Interviewer: A tyrosine midway along one strand marks the site on our target, the DUF402 domain-containing protein from Eubacteriales.

The target is: MKRKFLDGRNWTWLEKYTYEIKYIEDLFEGYISFLKIESVKEKLVVDYDDRPNVCLCDDGYKGLIFLPDHEKWCASAVFDREGKFVEIYFDIIKGAGVNEEEIPYFDDLYLDVVMTADTKLRILDEEELEEALEVGDITKEDYDMAYATSKKVIEEIIPNEAFTMDFFRRYLNQFESEK

The starting minibinder is: RRKLEVRRAIMVRIESPDGSSEFWINFLKDLDSDTYTVIFSLENAEDPDLAALAEFVEEYLGASEDEKKKLSKEEVDELIEEVEEFVEELEENQ

Predicted starting complex, target first:
Amino acid sequence: MKRKFLDGRNWTWLEKYTYEIKYIEDLFEGYISFLKIESVKEKLVVDYDDRPNVCLCDDGYKGLIFLPDHEKWCASAVFDREGKFVEIYFDIIKGAGVNEEEIPYFDDLYLDVVMTADTKLRILDEEELEEALEVGDITKEDYDMAYATSKKVIEEIIPNEAFTMDFFRRYLNQFESEK
Amino acid sequence: RRKLEVRRAIMVRIESPDGSSEFWINFLKDLDSDTYTVIFSLENAEDPDLAALAEFVEEYLGASEDEKKKLSKEEVDELIEEVEEFVEELEENQ
Repeated sequence: MKRKFLDGRNWTWLEKYTYEIKYIEDLFEGYISFLKIESVKEKLVVDYDDRPNVCLCDDGYKGLIFLPDHEKWCASAVFDREGKFVEIYFDIIKGAGVNEEEIPYFDDLYLDVVMTADTKLRILDEEELEEALEVGDITKEDYDMAYATSKKVIEEIIPNEAFTMDFFRRYLNQFESEK
Repeated sequence: RRKLEVRRAIMVRIESPDGSSEFWINFLKDLDSDTYTVIFSLENAEDPDLAALAEFVEEYLGASEDEKKKLSKEEVDELIEEVEEFVEELEENQ
């Protein structure tokens, strides 16, 4: 299980960026982080089976990481340099906390759900979750919760456009206007 | 309850060419002053260039990773420039 932080340190393709983190009370309560990306080492390009060479991150892109209280997922939305939606990535999580520097973090439970701008959904890393169960890194309860949470994300959270589209757009605009 | 104040920072990351090691500096804006708390880390210390960079940063700050040195914004900008120049020199010597 890997610990990931809302300061973006786990976005290993980033070289230089600023971030801002605050606690919000909105459709969900939780921590939101805004990453303003100045430079990346290389463009983050992925090949999806049905769509090769998708650029997920480059210089001037923006990221919003939202970690809600009382949920078992963390959502990361990416926007390009013109503010166009690129993708939303859901980490399924075991738990969350705040470190000594007051940076929020979560413990990644392997399973991920991704929706790209074409609205296609993908579940990632099922083999890693299965392997973690086999070697005893997680319990059967953790395993079942991961799949139950991914189902909730797919069936309830992603289809809620007030969250998936409008909420992230509102916070992007808010962070960009507060400079 | 948690503070609702915005936490701001500048992050700089340098990765080894094969992606096996990384160095990062987090310049965390202090809430009650015009200073930044500097936190840095070298992950997987096997890359000699990143190890040299980490030592350079320690010498520049006069502080180890465990010491949270405080810098002004001007000092942050100067250190970022020095780090960028250090990395550029490493690439030229390869």

Designer: That is target Y19, on the strand that pairs with the binder's first strand. Every structure and binding effect here is computed, not measured. Each candidate is compared with the reference, the best design so far.

Interviewer: Would R1L+N26F strengthen the binder's grip?

Designer: No, the predicted grip is far weaker. In the reference, binder R1 rests on target Y23, and binder N26 hydrogen-bonds to target Y19. Phenylalanine cannot make that bond, but the candidate has no reliable placement, so the cause is unclear.

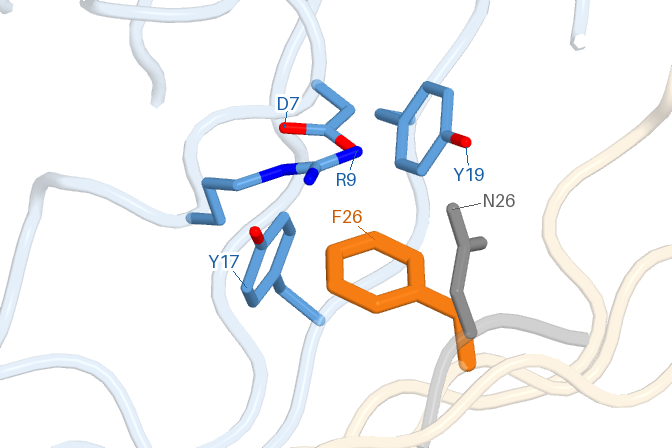
N26F overlaid on the reference pose near target Y17 and Y19, with the old side chain gray, the new one orange and target residues blue. Here and below, any dashes link polar atoms that lie close in one sampled model; the text counts only contacts that most of the models share.

Interviewer: After R7K+R8A+L28F, does the binder attach better?

Designer: No, it is predicted to attach less well. Binder positions 7 and 8 lose their salt bridges to target E102 and E20, while 28 still only grazes the target. Weaker charge pairing may contribute.

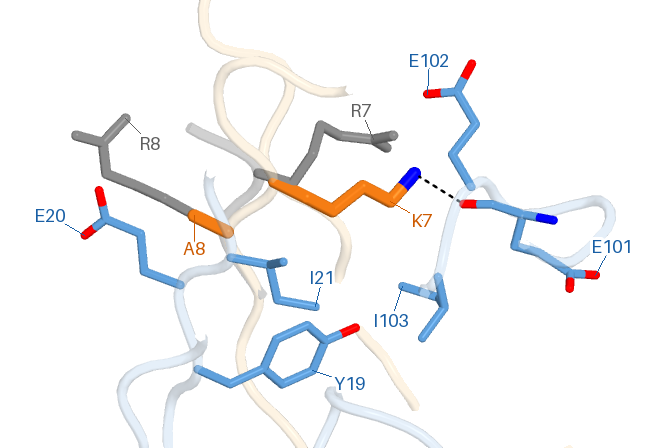
R7K+R8A near target E20, I21 and E102.

Interviewer: Does V6W+A9L+E22Y give better affinity?

Designer: No, much poorer predicted affinity, with no dependable pose. In the reference, binder V6 lies against target K22, binder A9 pairs with target Y19, and binder E22 has no lasting contact. Larger side chains might crowd the paired strands.

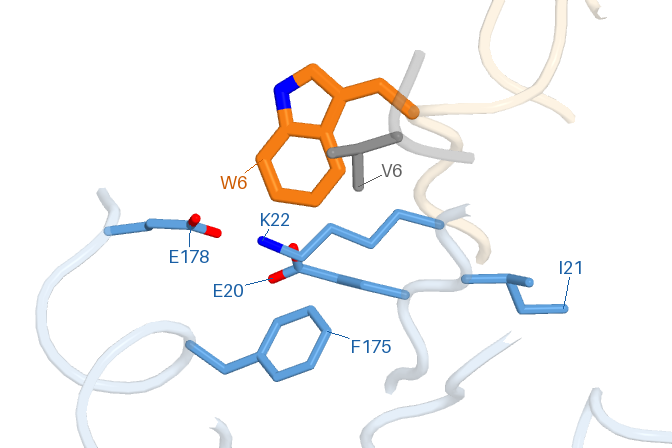
V6W near target E20, I21 and K22.

Interviewer: Does M11N+K68Y make the association less stable?

Designer: Yes, far less stable in the model. Binder position 11 keeps its backbone bond to target Y17 but stops touching target D7 and Y19. Binder 68 trades a salt bridge with target E101 for a hydrogen bond and packing. Either loss could matter.

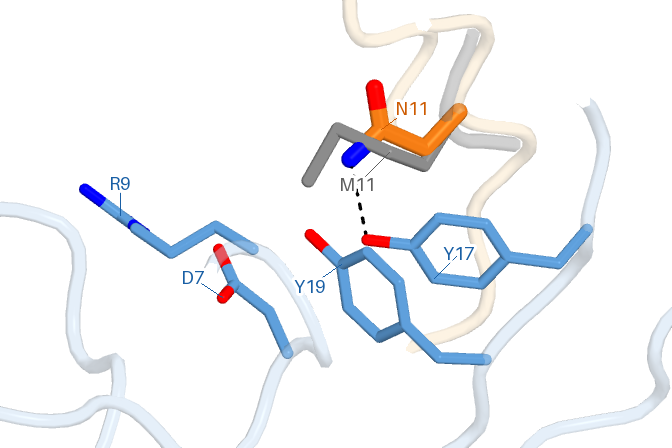
M11N near target D7, Y17 and Y19.

Interviewer: Would M11N+E15Q+E22H tighten the grip?

Designer: No, predicted binding stays roughly where it was. Binder N11 again holds target Y17, binder Q15 touches target K41 without the former salt bridge, and binder H22 reaches target T12. M11N can evidently be accommodated, which casts suspicion on K68Y in the previous candidate.

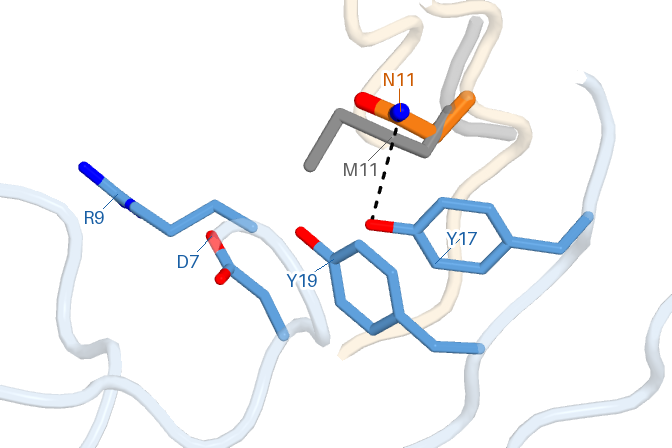
M11N beside target Y17 and Y19.

Interviewer: Does it attach better with R2Y+R7H+E84K?

Designer: No, modelled attachment is far worse. Binder position 2 loses target Y23, Y31 and D69. Binder H7 keeps the backbone pairing with target I21 but loses the bonds to E101 and E102. Binder 84 loses its faint contact with target K16, which a lysine might repel.

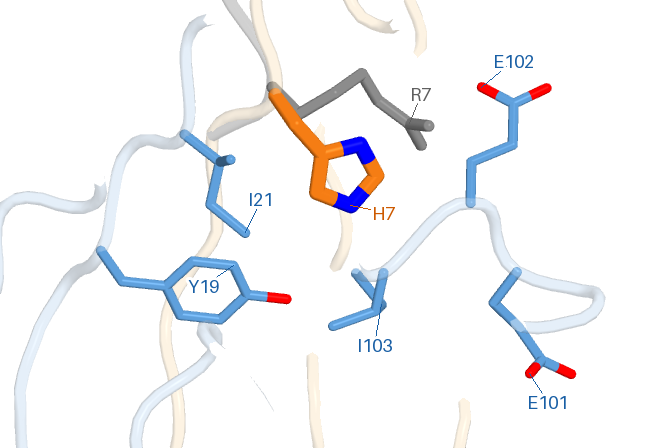
R7H near target I21, E101 and E102.

Interviewer: Is affinity better with L4Q+V6K+N26F?

Designer: No, computed affinity is much poorer, and the placement is uncertain. The replacements remove hydrophobic side chains that lay against target Y23 and K22. N26F now appears in two such candidates, though never alone.

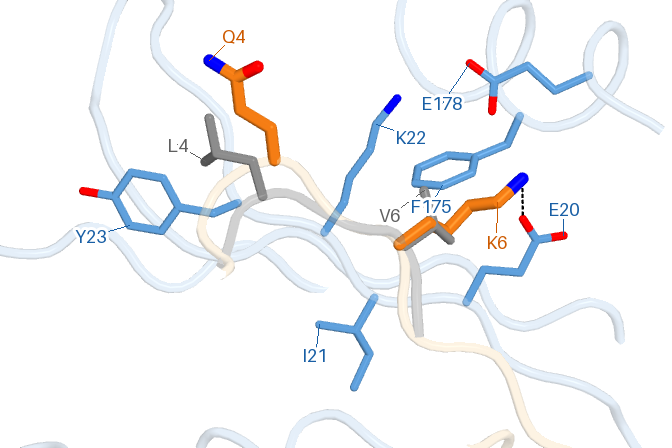
V6K+L4Q near target K22 and Y23.

Interviewer: Does R2A+R7K destabilize the association?

Designer: No, predicted stability is about the same. Binder A2 gives up the arginine's contacts. Binder K7 keeps its bonds to the backbone of target I21 and E101, and touches E102 without a salt bridge. Neither arginine seems essential here, so their loss alone hardly explains the earlier declines.

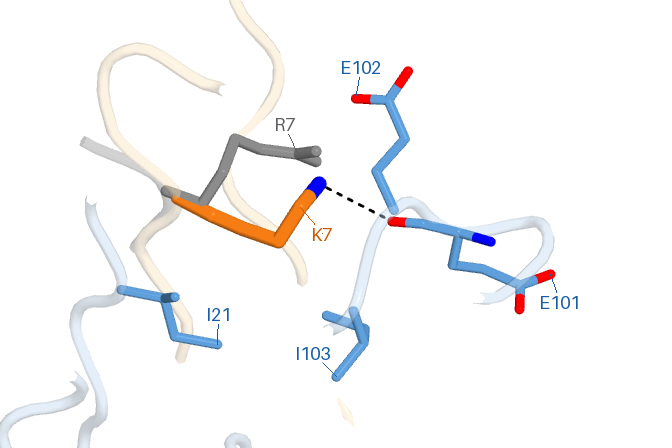
R7K near target I21, E101 and E102.

Interviewer: Would E5Y+V6D+L28K strengthen the grip?

Designer: Yes, predicted binding strengthens, and this becomes the reference. Binder E5 only brushed the target, whereas Y5 nestles against target I21, K22, Y31 and E102 and hydrogen-bonds to the E102 backbone. Binder K28 gains a salt bridge with target E101. Binder D6 still touches target K22 but sits near the like-charged E20. The ring and the new charge pair plausibly help, though neither is tested alone.

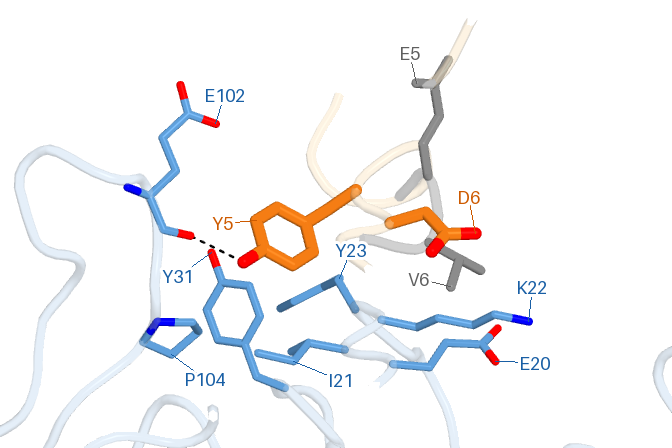
E5Y+V6D near target I21, K22, Y31 and E102.

Interviewer: Does Y5M+M11W improve attachment?

Designer: No, predicted attachment is far poorer, with no trustworthy pose. Methionine lacks the ring and hydroxyl of binder Y5, and tryptophan may be too large beside target Y17 and Y19. The two effects cannot be separated.

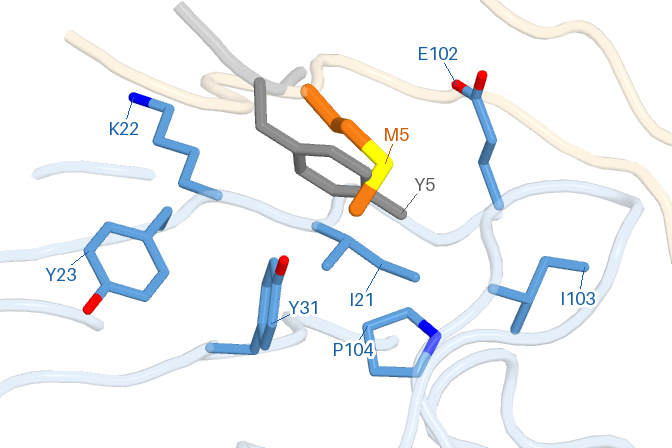
Y5M near target I21, Y31 and E102.

Interviewer: Does V12I+N26L give better affinity than the reference?

Designer: Yes, better predicted affinity, so both are carried forward. Binder I12 settles against target K16, which valine only skimmed, perhaps because the extra carbon reaches the lysine's hydrocarbon stem. Binder 26 remains marginal at target Y19. Binder R13 exchanges target T12 for backbone bonds to W11 and L14, and binder E22 gains a salt bridge with target K41.

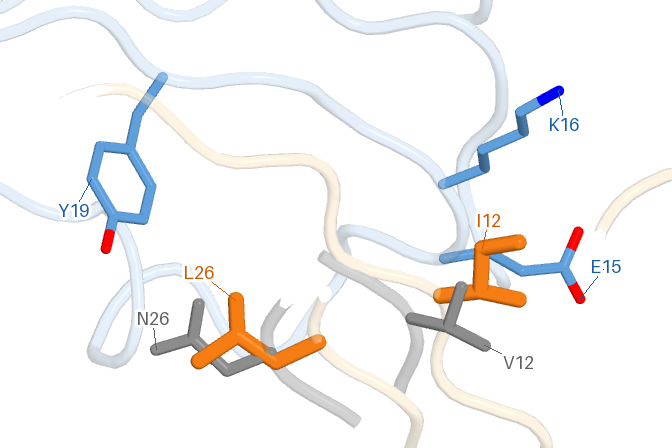
V12I+N26L near target K16 and Y19.

Interviewer: Does R2K+R13Q make the association less stable?

Designer: Yes, much less stable by prediction. Binder K2 still touches target Y23 but loses the hydrogen bond to it and the salt bridge to D69. Binder Q13 keeps its bonds to target L14 and E15 but loses R9 and W11, and binder E15 loses its salt bridge to target K41. Since R2A was tolerated earlier, I suspect position 13, where arginine can reach several backbone carbonyls at once.

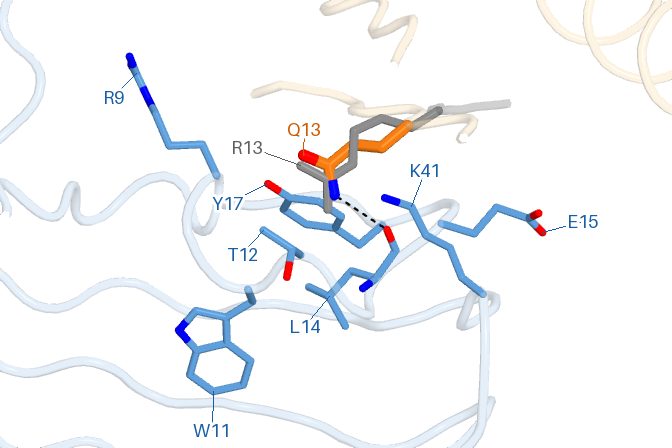
R13Q near target R9, W11, L14 and E15.

Interviewer: Would R7D+I10V+Y36F strengthen the hold?

Designer: No, the modelled hold is far weaker, and the binder sits differently. Binder D7 leaves target I21 and E102 for salt bridges with target K2 and K4. Binder 10 comes off target T18, while 36 stays out of contact. Repulsion between the aspartate and target E102 may drive the move.

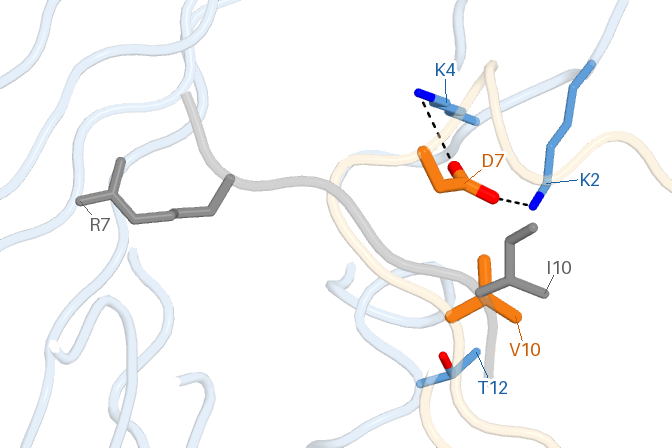
R7D+I10V near target K2, K4 and T12, with the old binder overlaid on the new pose.

Interviewer: After R7K+R8K+E84D, does it attach better?

Designer: No, about as before in the prediction, so the reference stands. Binder K7 and D84 preserve the salt bridges with target E102 and K16. Binder K8 touches target E20 without one. All three charges are retained, which may explain the tolerance.

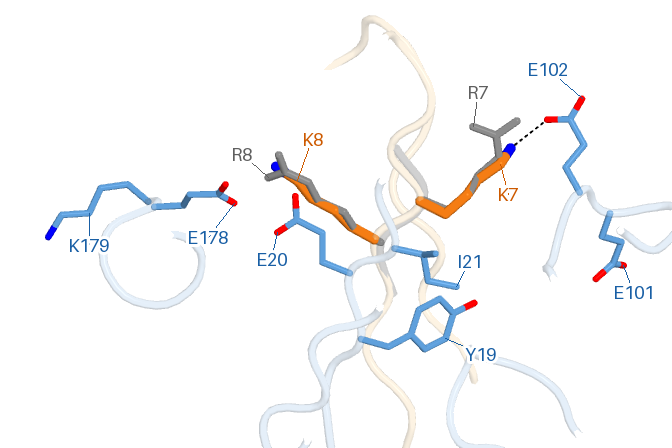
R7K+R8K near target E20, I21 and E102.

Interviewer: Does A9L+I10L+M11E improve affinity?

Designer: No, expected affinity is far poorer, and no pose is convincing. In the reference, these binder positions line up with target Y19, T18 and Y17. Changing all three may disrupt the strand pairing. This is the second such result involving A9L, again with other replacements.

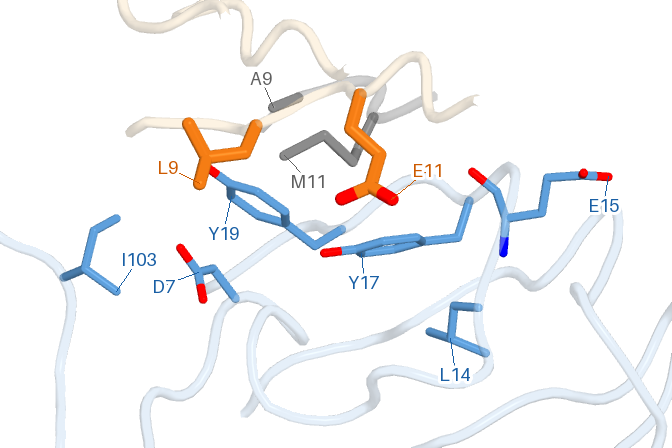
A9L+M11E overlaid on the reference pose near target Y17 and Y19.

Interviewer: Is the association less stable with Y5I+E15P?

Designer: Yes, the model makes it far less stable. Binder I5 keeps only target Y31 from the tyrosine's broad patch, and binder P15 loses target K41. Binder R8 also loses its salt bridge with target E20. Isoleucine probably covers too little surface, and proline may distort the strand.

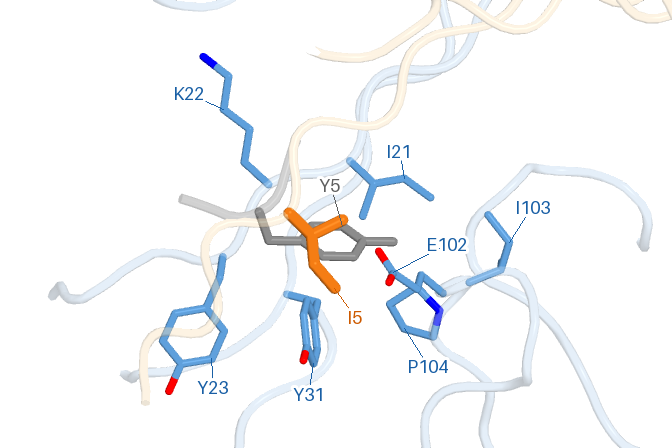
Y5I near target I21, Y31, E102 and P104.

Interviewer: Which design comes out best?

Designer: The one carrying E5Y+V6D+V12I+N26L+L28K. It is predicted to bind far better than the start, with a confidently modelled interface.

Its sequence is: RRKLYDRRAIMIRIESPDGSSEFWILFKKDLDSDTYTVIFSLENAEDPDLAALAEFVEEYLGASEDEKKKLSKEEVDELIEEVEEFVEELEENQ

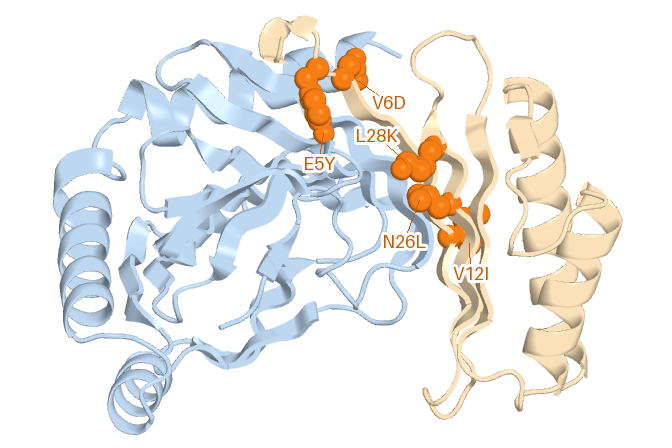
The final complex, with the target pale blue, the binder pale orange and side chains that differ from the start as orange spheres.

Interviewer: What does this target want from a binder?

Designer: The predictions favor a strand whose positions 7, 9, 11 and 13 pair by their backbones with target I21, Y19, Y17 and E15. At one end, they favor tyrosine at binder 5, covering target I21, Y31 and P104. At the other, they favor arginine at binder 13, bonding to the backbone of the target loop from R9 to L14. Between them, the preferred binder residues are arginine or lysine at 7 and 8, facing target E102 and E20, a small alanine at 9, and isoleucine at 12 against target K16. Acidic binder residues at 15, 22 and 84 complement target K41 and K16.

The predictions argue against an acid at binder 7, proline at 15, phenylalanine at 26, large side chains at 6, 9 or 11, and giving up Y5 or R13. All of these come from combined replacements, so each individual preference is an inference.